# Binder contacts on a cytidyltransferase-like protein from Emiliania huxleyi

The target was a cytidyltransferase-like domain-containing protein from Emiliania huxleyi, possibly represented here by a single domain. Its binding site comprised an exposed strand and the helices and loops beside it.

Target sequence: MEWPGSSAKKVLVSGCFDLLHSGHVEFFQEAATLGELYVRIGTSDNVQALKGRAPMYSDEERLFMVRQIKGVHNAALSVGSGRFDFVEDAKELRPDIYFVNDDASQLEERMSLFEKARFSRDRSET

Starting 70-residue minibinder: MREAVEELLQYLGSGSFRAVIYLGEGWEKFVDFLEYLAENHPDASPEEILQMLAEFAEENGIFIEFRRRR

Co-folded model of the target and the binder:
Amino acid sequence: MEWPGSSAKKVLVSGCFDLLHSGHVEFFQEAATLGELYVRIGTSDNVQALKGRAPMYSDEERLFMVRQIKGVHNAALSVGSGRFDFVEDAKELRPDIYFVNDDASQLEERMSLFEKARFSRDRSET
Amino acid sequence: MREAVEELLQYLGSGSFRAVIYLGEGWEKFVDFLEYLAENHPDASPEEILQMLAEFAEENGIFIEFRRRR
Repeated sequence: MEWPGSSAKKVLVSGCFDLLHSGHVEFFQEAATLGELYVRIGTSDNVQALKGRAPMYSDEERLFMVRQIKGVHNAALSVGSGRFDFVEDAKELRPDIYFVNDDASQLEERMSLFEKARFSRDRSET
Repeated sequence: MREAVEELLQYLGSGSFRAVIYLGEGWEKFVDFLEYLAENHPDASPEEILQMLAEFAEENGIFIEFRRRR
């Protein structure tokens, strides 16, 4: 079984990628070590529909900036909509790897999840 | 068995994480699963989705490697 390091692997990442910062760049560069990196970027309309507000930067701006990042093999706007807007792209791409980053903007929500999960799970383990 | 779910819970408690989901020949099952989530669990929280994804991966022999964000 051939995992990480095989040539010609297709790596898919998805996200909004608004307000790019070093964390995004590090994430993309790590993803690129796993294979050819394909990035799919959620449209402003889809982000508006899901979150109730549009990204700060336009579709074109976000796409342009992602394309400049070293390691990105291919980038495009997602063709789909909904929570998993990249699904139609994935059907065409047939990726070998889907690589997920926990968004730093979810830190406060992660703390809430930690409080809910940490103590209720101890009773189910033996 | 429950290794992927247990690892996810550890990473949720320890800080930011990254997950490498090795789809391989299972990419079709993965997209089918995502479509299932969108249709049947439209209001699921990010935590619920991640947990269901981890369980799906374990049930289908899809390997997930969790990493700490650097």

All structures and changes in binding described here were computed, and none was measured. Each round applied several swaps to the best binder so far, called the template.

## The paired strand and the helix beside it

At the start, the binder's first strand made backbone hydrogen bonds with the target's Y98, V100 and D102. Its second helix lay against the target's F84, F86, V87 and K91.

In round 1, the complex with the binder bearing V20E and F30Y was predicted to be far looser than with the template. The binder's V20, in the first strand, had rested against the target's L34 and F99, and its helical F30 against Y98. The variant could not be placed reliably, leaving no new contacts to read. Burying a charge beside hydrophobic side chains was a plausible cause, although F30Y may have contributed.

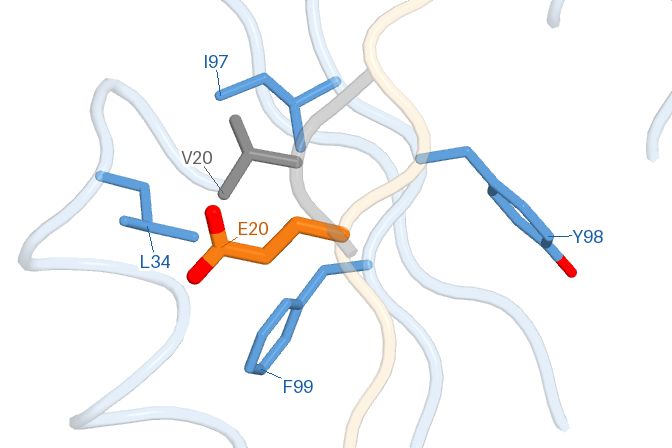
The V20E swap beside the target's L34, I97, Y98 and F99, with the old side chain gray, the new one orange and target residues blue. Here and below, any dashes link polar atoms that lie close in one sampled model; the text goes by what most predictions agree on, which may be fewer bonds.

After W27M, V31F and P46N in round 2, the binder was predicted to hold the target more tightly than the template did. In the second helix, V31 had reached only the target's K91, whereas F31 extended among L12, F86, V87, A90, K91 and P95. The binder's M27 kept contact with the target's R94 and exchanged K91 for P95, while N46, in the third helix, added a hydrogen bond to R83. Filling a largely hydrophobic pocket with a ring seemed the likeliest benefit, though no swap was isolated. This design became the template.

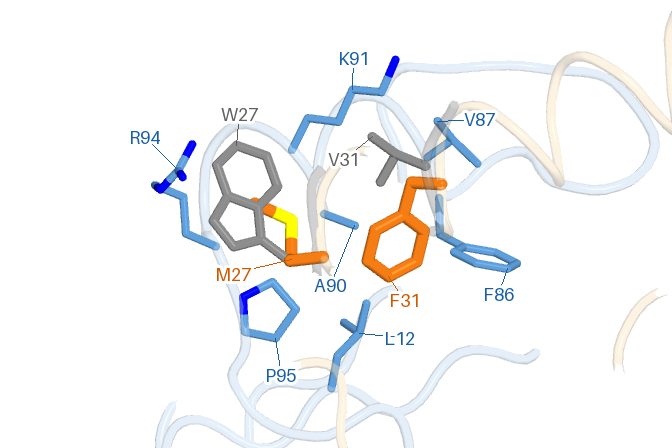
V31F and W27M with the target's L12, F86, V87, A90, K91, R94 and P95.

## The first helix and the strand near the target's E30

Carrying L9D, G13Y and S45W in round 3, the binder was impaired in predicted binding. In its first helix, D9 lost the leucine's contact with the target's R121, while Y13 newly reached the target's F17, G23, H24, F27 and N101. The loop residue W45 found no stable partner. The binder shifted, and its A44 and N46 lost their hydrogen bonds to the target's R83, which may have outweighed the tyrosine's gains.

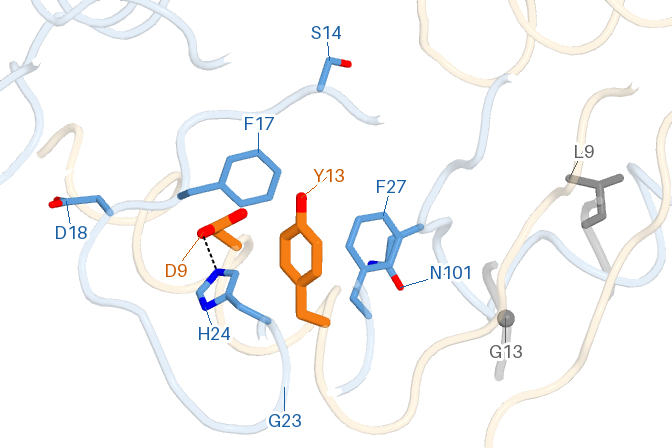
G13Y and L9D near the target's F17, G23, H24, F27 and N101, with the old binder laid onto the new pose.

Round 4 introduced E6Y, R18L, A19W and I21W, and predicted affinity fell. In the binder's strand, L18 still lay against the target's F27 and F99 but gave up the arginine's salt bridge to E30 and hydrogen bond to N101. Both tryptophans preserved the backbone pairing and reached the target's F114, while the binder's Y6 newly met S14, R83 and F86. The binder also moved, so the added bulk may have been accommodated at the expense of fit.

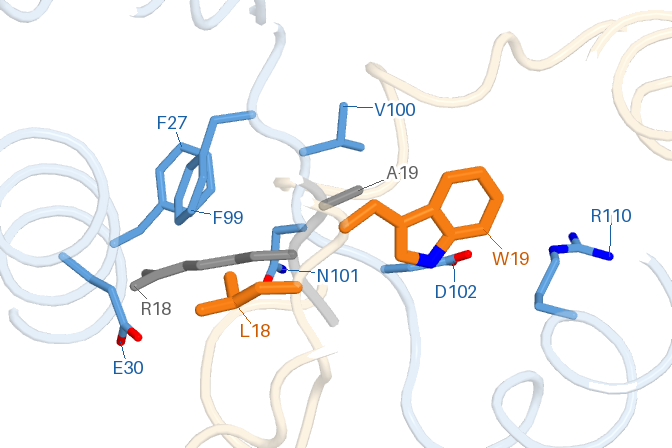
R18L and A19W near the target's F27, E30, F99, V100, N101 and R110, with the old binder laid onto the new pose.

With F17H, F30A, E47R and R69Q in round 5, the complex was predicted to be about as tight as with the template, which was retained. The binder's H17 kept the backbone bond to the target's D102, and R47 left the target's L113 for a salt bridge with D102. Q69 lost a marginal contact. A30 no longer reached the target's Y98, but the binder's F31 did so in the shifted pose, perhaps compensating.

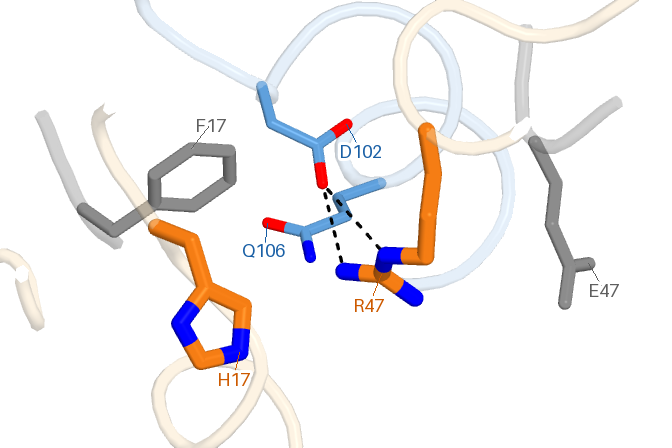
E47R and F17H near the target's D102 and Q106, with the old binder laid onto the new pose.

After L9Y, F17H, R18Q and S45R in round 6, the binder was expected to hold on more loosely than the template. This time its H17 lost the backbone bond to the target's D102, and Q18 replaced the salt bridge to E30 with a neutral hydrogen bond. Y9 lost contact with the target's R121, while R45, like the serine, only grazed R83. Fraying at the end of the paired strand offered one explanation.

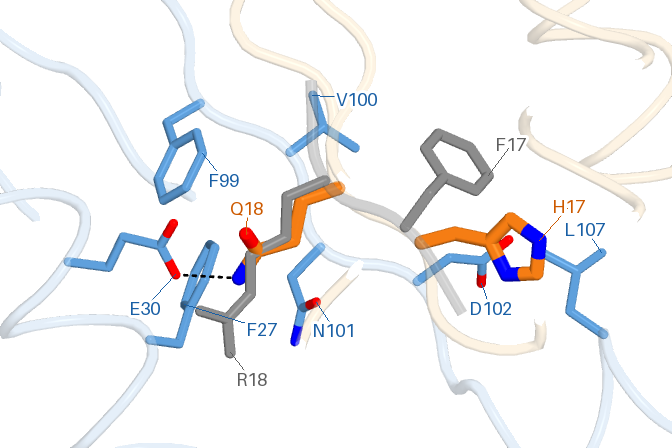
R18Q and F17H with the target's F27, E30, F99, V100, N101 and D102.

Carrying R18L, E35Q, N46W and E47N in round 7, the binder was essentially unchanged in predicted binding and was not carried forward. Its L18 and Q35 gave up salt bridges to the target's E30 and K91, respectively. In the third helix, W46 hydrogen-bonded to the target's D102 instead of R83, and N47 gained a bond to R110. Either the salt bridges contributed little or the new bonds offset their loss.

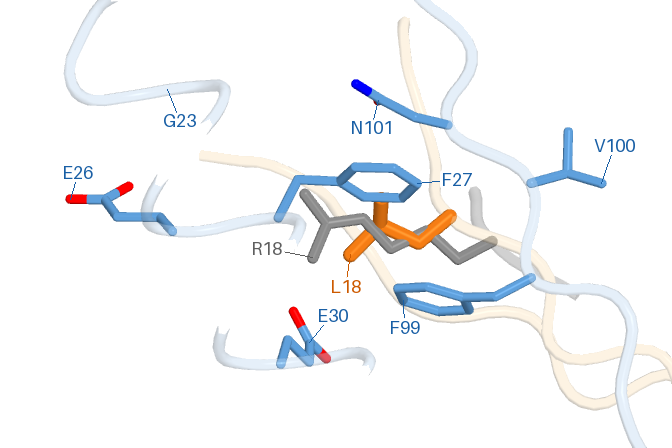
R18L with the target's F27, E30, F99 and N101.

Round 8 combined L12I, S16H, R18Y and I21W, and predicted affinity stayed level, leaving the template in place. The binder's Y18 covered the target's F27, E30, F99 and N101 without the arginine's polar bonds, and W21 maintained the pairing with Y98. In a shifted pose, I12 added the target's R110 to its contact with F114, and H16 lost a faint touch on D102. As in round 7, covering F27 and F99 seemed able to suffice at binder position 18.

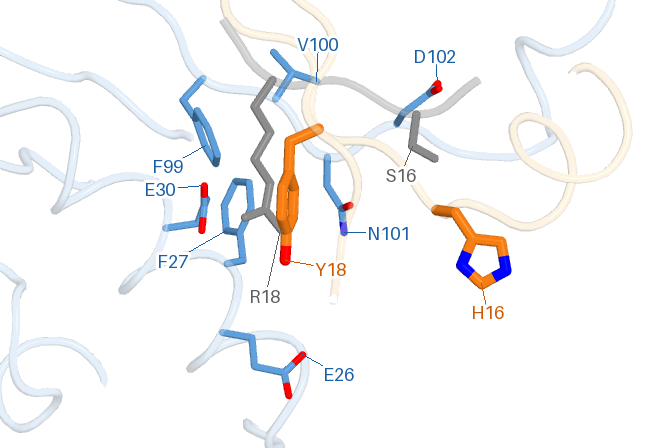
R18Y and S16H near the target's F27, E30, F99, N101 and D102.

## The surface around the target's F84, F86 and V87

In round 9, the complex with the binder bearing L12V, L34Q and E65F was predicted to be much looser than with the template. The binder's L34, in the second helix, had spanned the target's F84, F86 and V87, but Q34 retained only F84. V12 moved from the target's F114 to M111 as the binder shifted, and position 65 remained out of contact. A flexible amide was probably a poor cover for this hydrophobic patch.

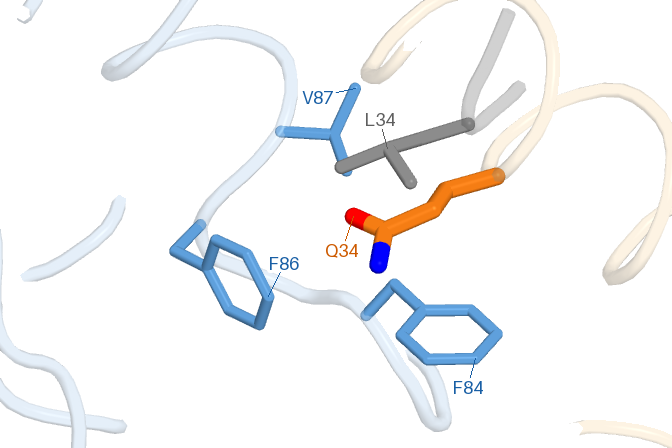
L34Q with the target's F84, F86 and V87.

After R18H, Y22W, E35P and S45K in round 10, the binder was predicted to grip more loosely than the template. Its H18 traded the salt bridge with the target's E30 for a hydrogen bond, and W22 kept the contact with I97. P35 lost the salt bridge to the target's K91 and may have distorted the second helix, since the neighbouring L34 slipped off V87. The binder's K45 made no lasting contact, and the nearby hydrogen bonds to the target's R83 disappeared.

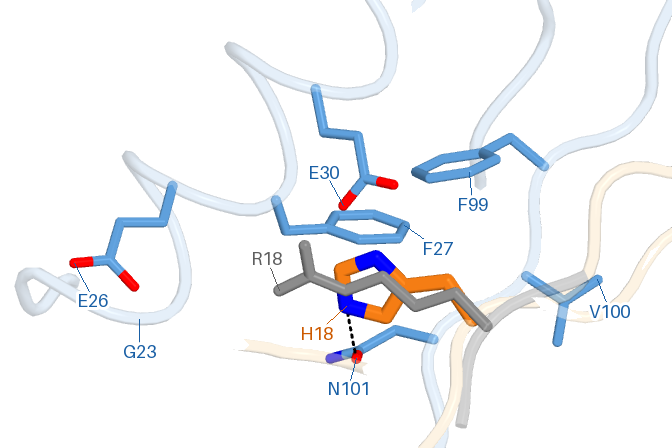
R18H with the target's F27, E30, F99 and N101.

Carrying L34H and R69P in round 11, the binder was improved in predicted binding and became the template. Its H34 met the target's F84, F86 and V87, as the leucine had, while P69 lost a marginal contact with G23. The binder's F31 took over the target's Y98 from F30 but left L12. A flat imidazole might suit the aromatic neighbours, although the contacts did not clearly explain the gain.

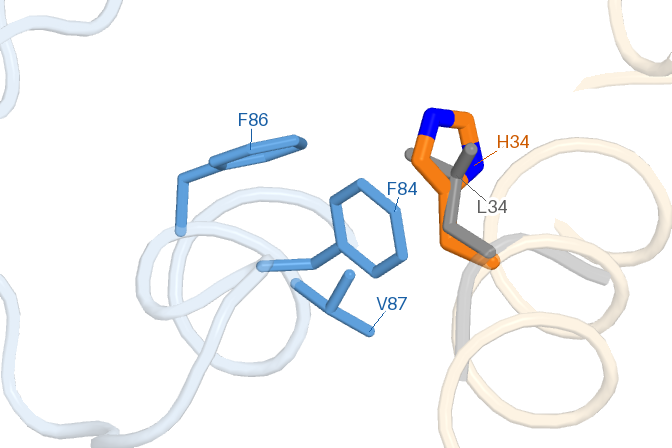
L34H with the target's F84, F86 and V87.

Round 12 brought L9I, Q10E, H34N and L50P, and predicted affinity dropped sharply. Like the earlier glutamine, the binder's N34 reached only the target's F84, suggesting again that an amide could not cover the patch. The other swaps removed faint contacts with the target's F114 and D102, and P50 risked disrupting the third helix. The binder shifted, and its E35 lost both V87 and K91 on the target.

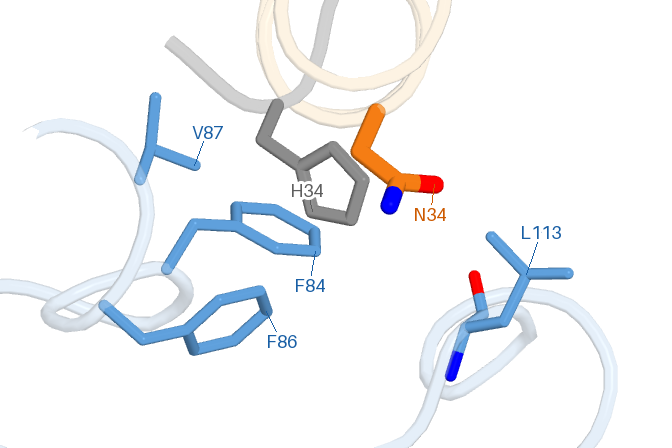
H34N near the target's F84, F86 and V87.

## The first strand and its flanking loops

With F17Y, L23F and R67F in round 13, the complex was predicted to be far looser than with the template. The binder's F17 and L23 had held opposite ends of the pairing, at the target's D102 and at P95, D96 and I97. R67, in the second strand, had formed a salt bridge with the target's E30. No dependable binding arrangement emerged, so crowding at the strand ends could not be distinguished from loss of the charge pair.

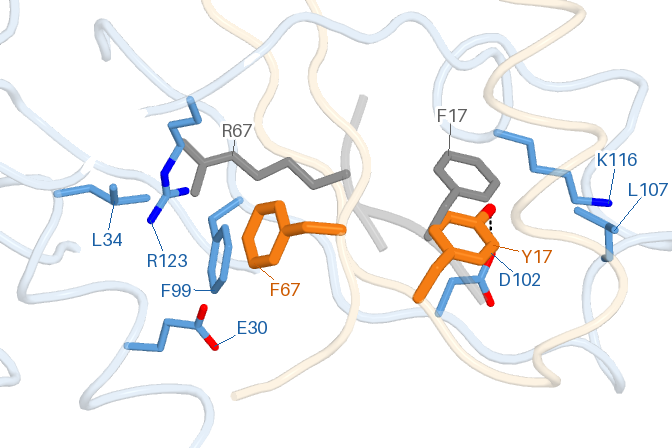
F17Y and R67F near the target's E30, L34, F99 and D102.

After E3R, A19M, E35L and A38G in round 14, the binder was expected to hold the target more tightly, and it became the template. Its M19 added side-chain contact with the target's V100 to the existing backbone bond. L35 stayed against the target's V87 without the salt bridge to K91, G38 drew back from F84, and position 3 remained out of contact. The binder's F31 regained the target's L12 and left K91. Better matching of nonpolar surfaces plausibly explained the combined gain.

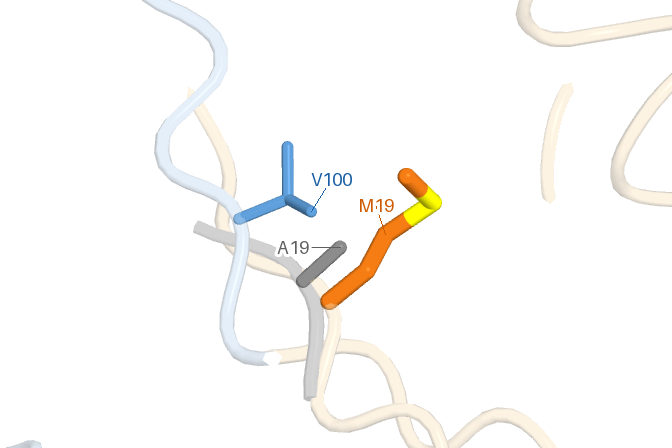
A19M with the target's V100.

Carrying L12Y, S16E, L23Q and H34Y in round 15, the binder was impaired in predicted binding. Its loop residue Q23 kept the backbone bond to the target's D96 but lost Y98, which the larger Y34 now reached. The binder's F31 lost the target's L12. Y12 and E16 gained hydrogen bonds to the target's E109 and N101, respectively, but E16 also approached the like-charged D103. Repulsion and poorer hydrophobic packing may both have contributed.

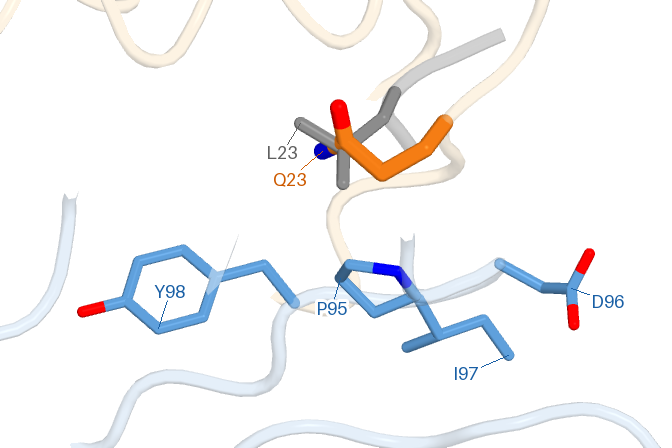
L23Q with the target's P95, D96, I97 and Y98.

## The third helix and the pocket beside the target's F86

Round 16 paired E47R with I49V in the third helix, and predicted affinity was about the same, so the template stood. Binder position 47 had no persistent partner with either charge. The shorter V49 lost the target's R83 but kept F84, suggesting that this contact with R83 mattered little.

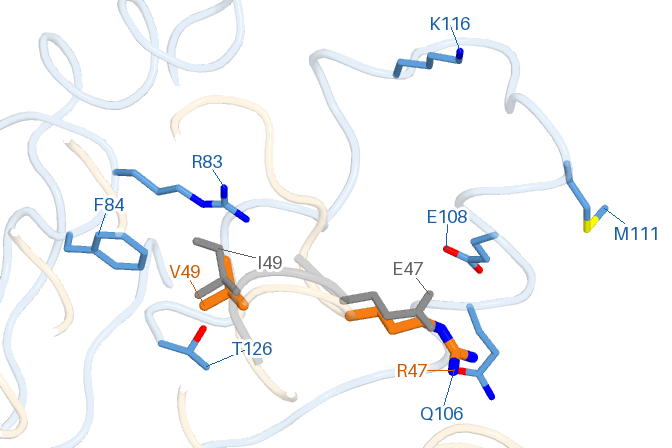
I49V and E47R, with target residues including R83 and F84.

In round 17, the complex with the binder bearing S16G, F31K and L37K was predicted to be much looser than with the template. The binder's F31 had nestled among the target's L12, F86, V87, A90, P95 and Y98, whereas K31 engaged none of them. G16 and K37 made only glancing contacts. The binder shifted, and its D32 lost a salt bridge to the target's K91. Replacing a buried ring with a charge was the most plausible cause.

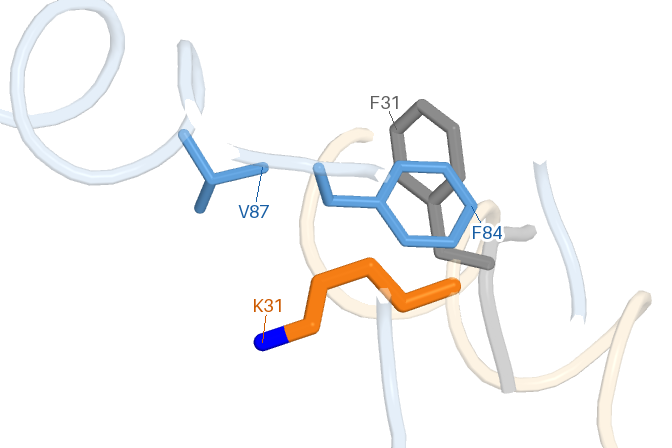
F31K near the target's F84 and V87, with the old binder laid onto the new pose.

After F17L, R18E and F31W in round 18, the binder was predicted to hold on far more loosely than the template. Its L17 kept only the backbone bond to the target's D102, and E18 placed a negative charge beside E30, where arginine had been attracted. W31 remained in the pocket, exchanging the target's P95 for K91, while the binder's V20 and L23 both lost I97. Repulsion probably contributed, and the larger ring may have disturbed the fit.

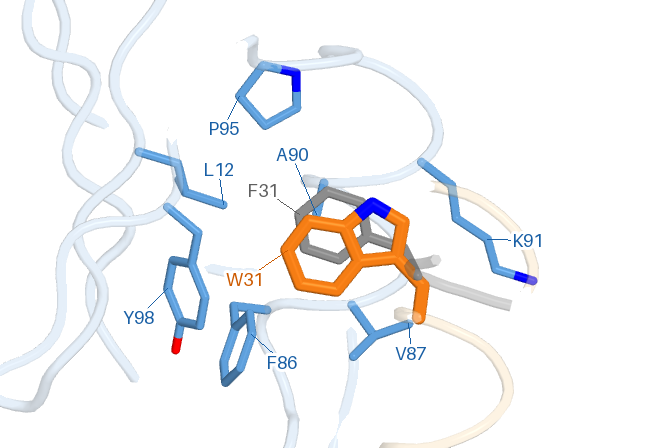
F31W with the target's L12, F86, V87, A90, K91, P95 and Y98.

## The assembled interface

The best design was that of round 14, which carried E3R, A19M, W27M, V31F, L34H, E35L, A38G, P46N and R69P. It was predicted to bind far more tightly than the starting binder, with a confidently modelled interface.

Final sequence: MRRAVEELLQYLGSGSFRMVIYLGEGMEKFFDFHLYLGENHPDASNEEILQMLAEFAEENGIFIEFRRPR

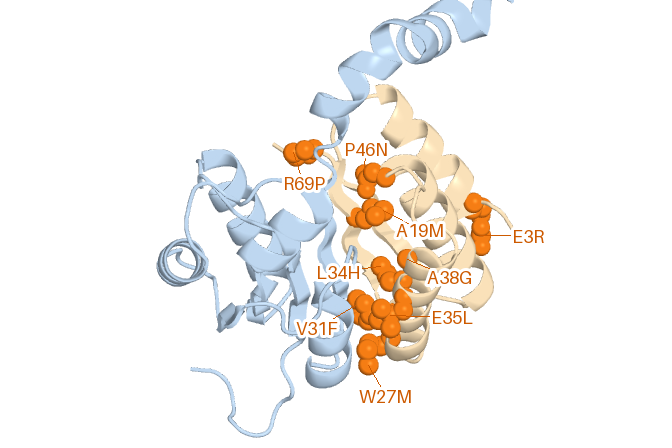
The final complex, with the target pale blue, the binder pale orange and side chains differing from the start as orange spheres.

The predictions favored a binder that paired its backbone with the target from D96 to D102 and covered the adjoining hydrophobic surfaces. Along the binder's strand, this meant methionine at 19 against the target's V100, valine at 20 against L34 and F99, and leucine at 23 beside P95 and I97. Binder position 18 needed to cover the target's F27 and F99. Arginine also paired with E30 there, but leucine and tyrosine could be tolerated.

On the binder's second helix, the predictions favored phenylalanine at 31 in the pocket beside the target's F86, histidine at 34 across F84, F86 and V87, and leucine at 35 against V87. They disfavored designs with charges at 20 or 31, an acid at 18, amides at 34, prolines within the helices at 35 or 50, or large residues at 45. Because swaps were always made together, these preferences remained inferences about individual positions.